# Ranking antibody variants against a cupin type-2 domain-containing protein

Target sequence: MQPVSLTGLSDQQITEARAASAGRTAATLHGGRDHRRKQVLLTLAAGRELADHDNPGEATLLVLRGRVQLGTAGGSAEIAEGEYLVIPAERHHLVALEDATVLLTVVAR

Starting antibody Fv, with heavy (HC) and light (LC) chains each numbered sequentially: VH: QVQLVQSGAEVKKPGASVKVSCKASGYEFTLHDLNWVRQAPGQGLEWMGEIFPTKGKTYYDEKFQGRVTMTRDTSISTAYMELSRLRSDDTAVYYCARESEFIPGTFDYWGQGTTVTVSS VL: DIQMTQSPSFLSASVGDRVTITCRASQSISSYLAWYQQKPEKAPKRLIYKASNLSSGVPSRFSGSGSGTEFTLTISSLQPEDFATYYCQQSWGSSITFGQGTKLEIK

All structures and outcomes here are computed predictions, unverified by experiment.

## Mutant 1

Q: HC Tyr59 rests against target Arg33, while LC Trp92 contacts target Arg109 and forms a backbone hydrogen bond with it. How does HC Tyr59Asp + LC Trp92Pro affect the bound state?

A: It is predicted to be destabilised, so the parent sequence stays. No reliable pose emerges. Both arginines probably lose an aromatic surface to lie against.

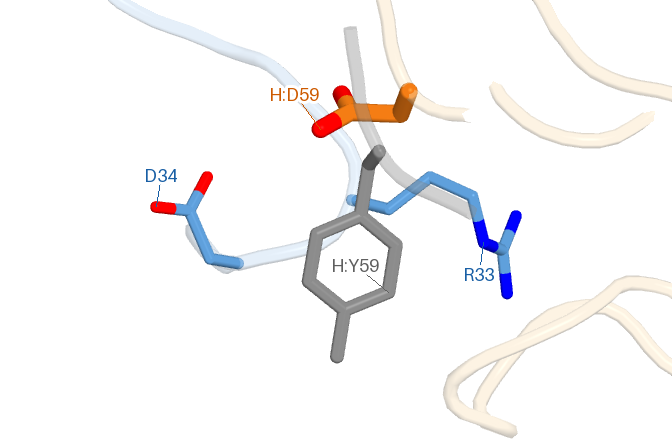
HC Tyr59Asp, with the old side chain gray, the new one orange, and target Arg33 and Asp34 blue. Dashes in these pictures mark polar contacts in a single prediction; some don't hold up in repeat predictions, and the text doesn't count them.

## Mutant 2

Q: In CDR-L2, Lys50 grazes target Gly57 and Asn53 hydrogen-bonds to target Asn55. Does LC Lys50Glu + LC Asn53Ser make a better binder?

A: No, a worse one is predicted, and its placement is uncertain. Glutamate may be repelled by target Asp54, and serine may be too short for the hydrogen bond.

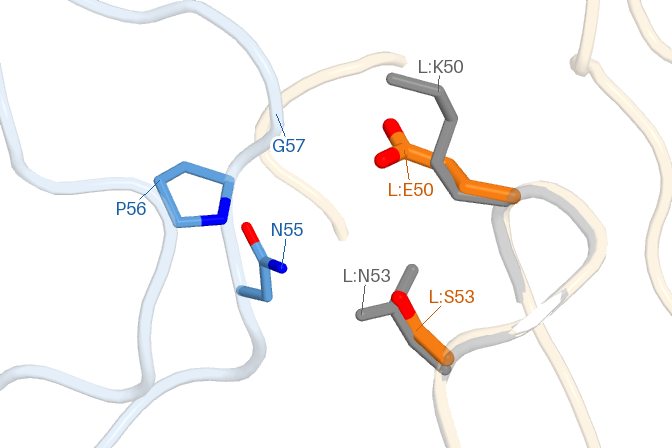
LC Lys50Glu + LC Asn53Ser overlaid on the parent pose, with target Asn55, Pro56 and Gly57.

## Mutant 3

Q: LC Asn53 bonds to target Asn55, and LC Ile96 in CDR-L3 touches target Arg33. Does LC Asn53Pro + LC Ile96Val weaken binding?

A: Yes, predicted binding is weaker, with no dependable pose. Proline cannot reproduce asparagine's side-chain hydrogen bonding, and valine may cover the arginine less well.

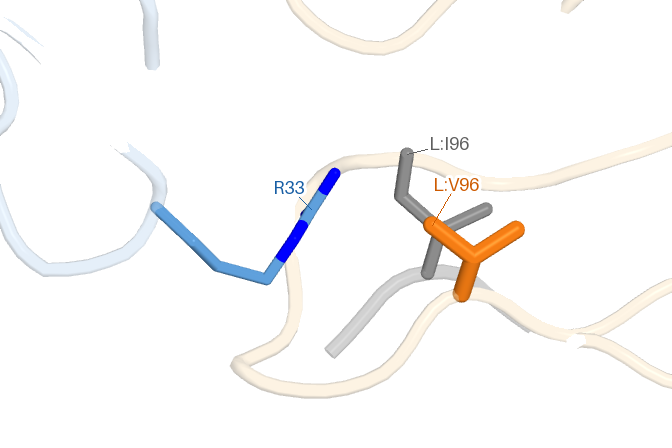
LC Ile96Val beside target Arg33.

## Mutant 4

Q: HC Thr30 hydrogen-bonds to the backbone of target Ala26, and LC Tyr32 lies against target Ala108 and Arg109. What does HC Thr30Val + LC Tyr32Arg do to the bound state?

A: The modelled complex is destabilised and its geometry unresolved. Likely causes are valine's lack of a hydroxyl and the new positive charge beside target Arg109.

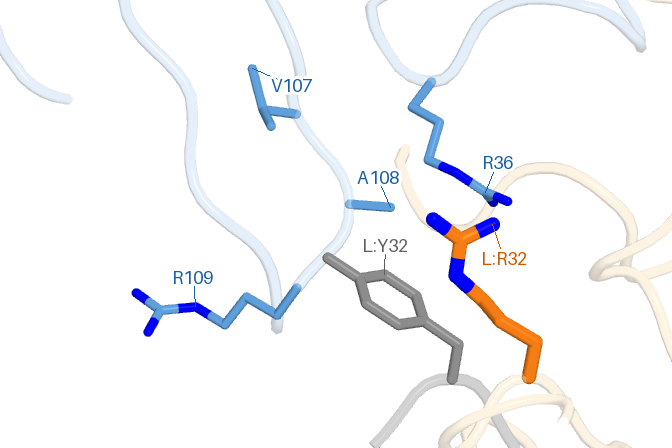
LC Tyr32Arg with target Arg36, Ala108 and Arg109.

## Mutant 5

Q: HC His32 has no lasting target contact, whereas HC Thr54 touches target Ala27 and hydrogen-bonds to the backbone of target Thr28. Does HC His32Tyr + HC Thr54Tyr improve the binder?

A: No, it is predicted to be worse. Without a trustworthy pose, contacts cannot explain why, and neither tyrosine can be blamed individually.

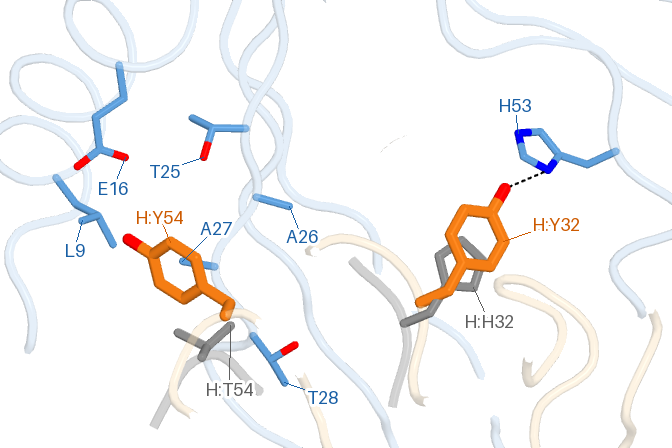
HC His32Tyr + HC Thr54Tyr with target Ala26, Ala27, Thr28 and His53.

## Mutant 6

Q: HC Asp33 in CDR-H1 forms a salt bridge with target Lys38, and LC Ser56 skims target Asp54 and Arg91. Does HC Asp33Arg + LC Ser56Asp make a weaker binder?

A: Yes, weaker binding is expected, and no clear arrangement emerges. Arginine probably turns the attraction to target Lys38 into repulsion.

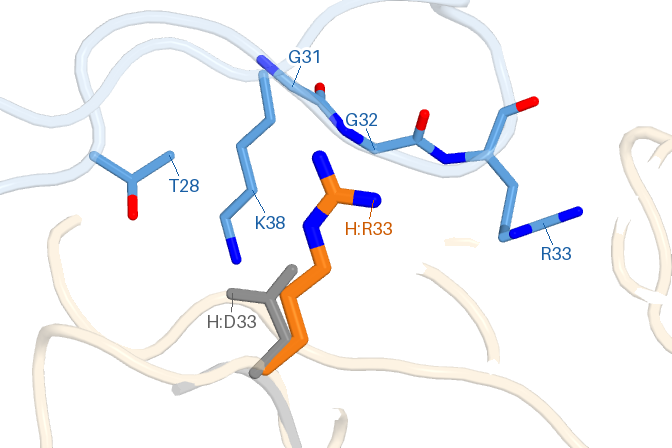
HC Asp33Arg overlaid on the parent pose, with target Thr28, Arg33 and Lys38.

## Mutant 7

Q: HC Thr54 contacts target Ala27 and Thr28, while HC Glu101 in CDR-H3 forms a salt bridge with target Lys38. How would you characterise the impact of HC Thr54Tyr + HC Glu101Leu?

A: The predicted bound state is greatly stabilised, and this mutant becomes the parent sequence. Tyrosine keeps the target Ala27 contact without threonine's hydrogen bond, and leucine lightly touches target Val40, Leu104 and Val106. HC Lys57 gains a hydrogen bond to the backbone of target Gly31, HC Phe102 reaches target Ala59, and HC Ile103 leaves target Asn55.

Leucine may suit these hydrophobic strand residues better than a charge, especially as HC Asp33 still pairs with the lysine. Neither replacement is tested alone, however.

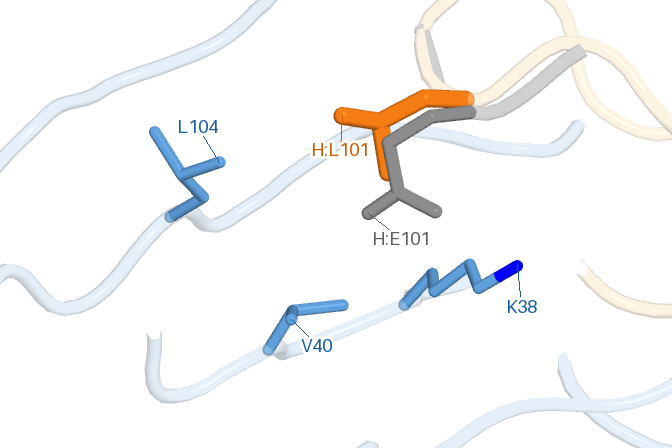
HC Glu101Leu with target Lys38, Val40 and Leu104.

## Mutant 8

Q: HC Lys57 bonds to target Gly31 and forms a salt bridge with target Asp34, while LC Ser55 grazes target Arg91. Does HC Lys57Glu + LC Ser55Tyr make a better binder?

A: No, the prediction is worse. Glutamate loses steady contact, and the new tyrosine only brushes target Asp54. HC Tyr54 and LC Ser56 gain contacts with target Ala26 and Arg91 respectively, apparently too little to offset losing the lysine.

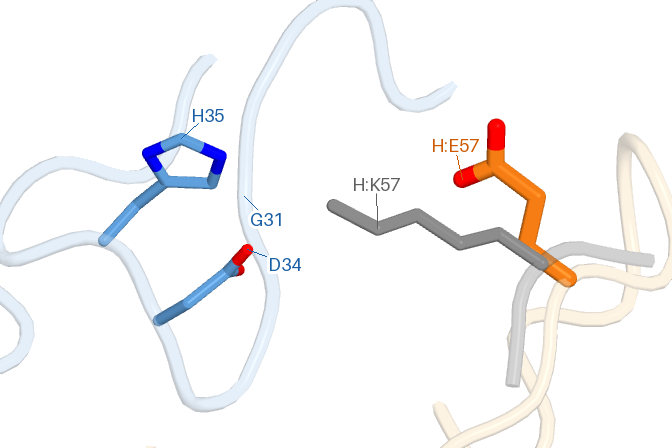
HC Lys57Glu with target Gly31, Asp34 and His35.

## Mutant 9

Q: HC Asp33 pairs with target Lys38, and HC Phe52 covers target Thr28, Gly31 and Gly32. Does HC Asp33Tyr + HC Phe52Tyr weaken binding?

A: Yes, computed binding is far weaker. Both tyrosines touch target Thr28. HC Tyr52 hydrogen-bonds to its backbone, while HC Tyr33 bonds to that of target Gly32 and leans on target Lys38. These contacts probably cannot replace the lysine's remaining salt bridge.

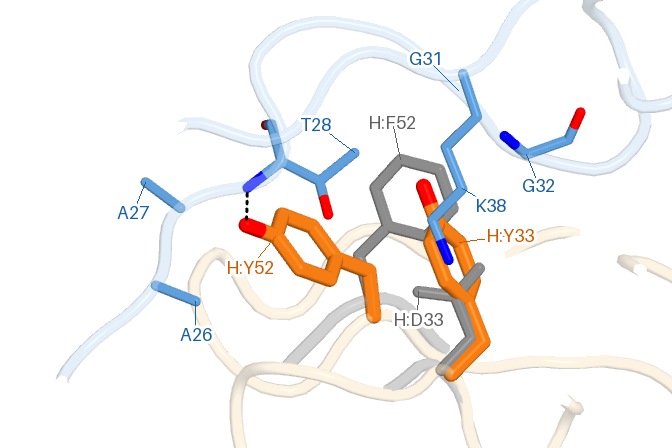
HC Asp33Tyr + HC Phe52Tyr with target Thr28, Gly32 and Lys38.

## Mutant 10

Q: HC Ile103 touches target Asp54 and Pro56, and the LC Ser91 backbone hydrogen-bonds to target Arg33. How does HC Ile103Val + LC Ser91Tyr affect the bound state?

A: It is predicted to be essentially unaltered, so the parent sequence stays. Valine retains the target Pro56 contact, and LC Ser56 meets target Arg91. The backbone bond survives, presumably because it needs no particular side chain.

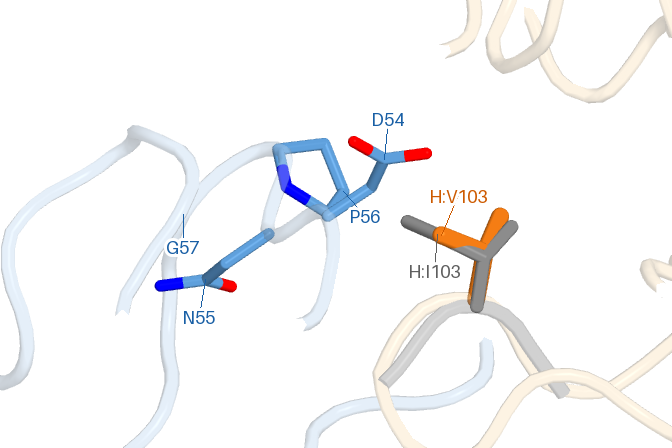
HC Ile103Val with target Asp54 and Pro56.

## Mutant 11

Q: In CDR-H3, Ile103 meets target Asp54 and Pro56, and Pro104 sits against target Val106 and Ala108. Does HC Ile103Phe + HC Pro104Ile improve the binder?

A: No, it is predicted to be far worse and cannot be placed reliably. Added bulk may crowd the site, or the loop may need proline's rigidity.

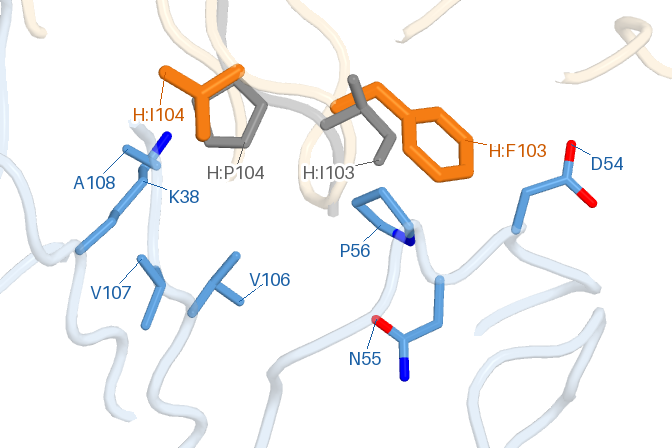
HC Ile103Phe + HC Pro104Ile with target Asp54, Pro56, Val106 and Ala108.

## Mutant 12

Q: HC Glu28 rests on target Thr25, and LC Ser55 skims target Arg91. Does HC Glu28Asp + LC Ser55Glu make a weaker binder?

A: Yes, modelled binding is weaker. Aspartate keeps the contact and adds a hydrogen bond to the backbone of target Ala26, LC Trp92 reaches target Arg36, and LC Glu55 has no steady partner. These contacts do not explain the decline.

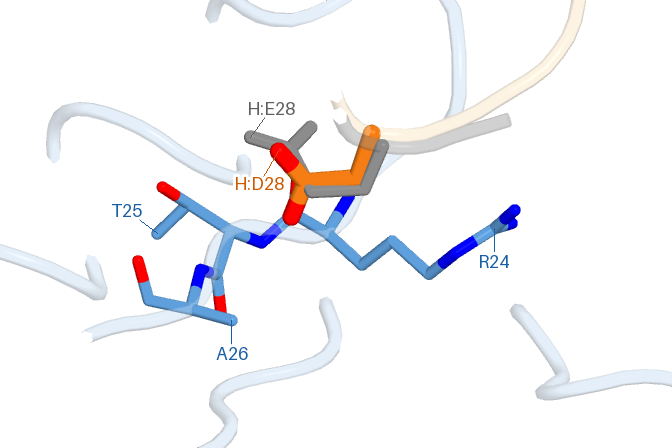
HC Glu28Asp with target Arg24, Thr25 and Ala26.

## Mutant 13

Q: HC Thr30 hydrogen-bonds to the backbone of target Ala26, and HC Ser100 to target Asp54. What does HC Thr30Ile + HC Ser100Trp do to the bound state?

A: It is predicted to be strongly destabilised, with no credible pose. Losing both hydroxyls probably breaks those bonds, and tryptophan may not fit.

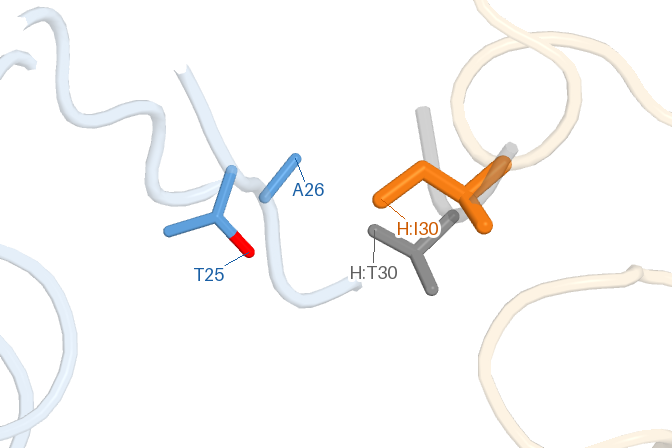
HC Thr30Ile with target Thr25 and Ala26.

## Mutant 14

Q: HC Leu101 brushes target Val40, Leu104 and Val106, while LC Tyr32 lies against target Arg109. Does HC Leu101Met + LC Tyr32Asp make a better binder?

A: No, a far worse one is predicted. Methionine meets target His53 and Leu104, aspartate still touches target Arg109, and HC Lys57 loses its bond to target Gly31. The missing aromatic ring may matter, but the contacts hardly explain so large a drop.

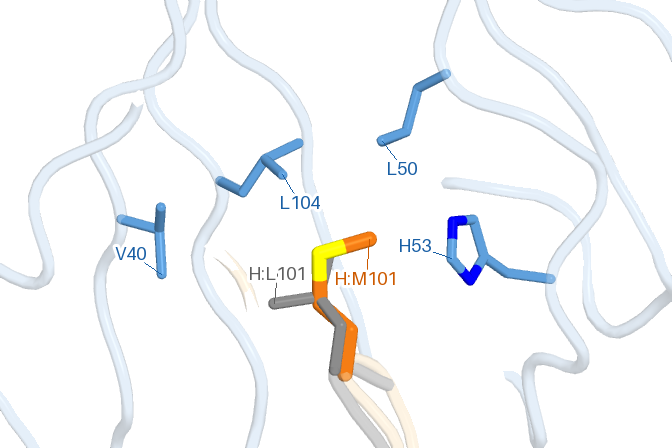
HC Leu101Met with target Val40, His53 and Leu104.

## Mutant 15

Q: HC Phe52 in CDR-H2 covers target Thr28, Gly31 and Gly32, and LC Ile96 touches target Arg33. Does HC Phe52Ile + LC Ile96Leu weaken binding?

A: No, predicted binding is stronger, and both replacements are kept. Isoleucine retains only target Thr28, which HC Tyr54 now also touches. Leucine still meets target Arg33, and LC Ser56 gains target Arg91. The reshaped hydrophobic side chains may let their neighbours settle closer, though neither can be credited alone.

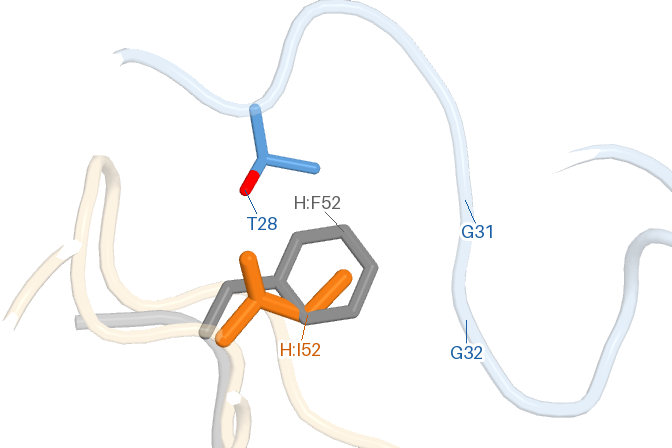
HC Phe52Ile with target Thr28, Gly31 and Gly32.

## What does this target want from a binder?

Mutant 15 is the best overall, ranking far above the start with a confidently predicted interface. It carries HC Phe52Ile + HC Thr54Tyr + HC Glu101Leu + LC Ile96Leu.

Final sequence: VH: QVQLVQSGAEVKKPGASVKVSCKASGYEFTLHDLNWVRQAPGQGLEWMGEIIPYKGKTYYDEKFQGRVTMTRDTSISTAYMELSRLRSDDTAVYYCARESLFIPGTFDYWGQGTTVTVSS VL: DIQMTQSPSFLSASVGDRVTITCRASQSISSYLAWYQQKPEKAPKRLIYKASNLSSGVPSRFSGSGSGTEFTLTISSLQPEDFATYYCQQSWGSSLTFGQGTKLEIK

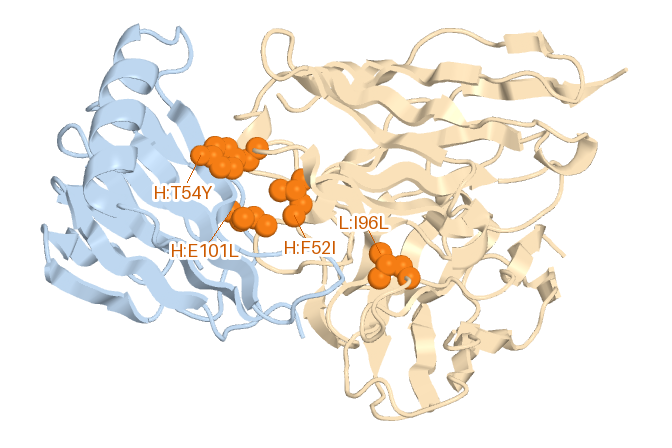
The final complex, with the target pale blue, the binder pale orange and side chains differing from the start as orange spheres.

The predictions favor a hydrophobic CDR-H3: leucine at HC 101, Phe102 against target His53, Ala59, Ile87, His92 and Val106, isoleucine or valine at HC 103, and proline at HC 104. Around it, they favor matched polar groups, with HC Asp33 facing target Lys38, HC Lys57 facing target Asp34, LC Arg46 facing target Asp54, and small hydroxyl side chains at HC 30 and 100.

Target Arg33 is cradled by HC Trp47, HC Glu50, HC Tyr59, LC Leu96 and the CDR-L3 backbone, and target Arg109 by the aromatic LC Tyr32 and Trp92. HC Ile52 and Tyr54 cover target Thr28.

Since the replacements come in pairs, single-position rules remain inferences. The predictions argue against reversing the paired charges, removing those hydroxyls, stripping aromatics from beside the arginines, or crowding CDR-H3.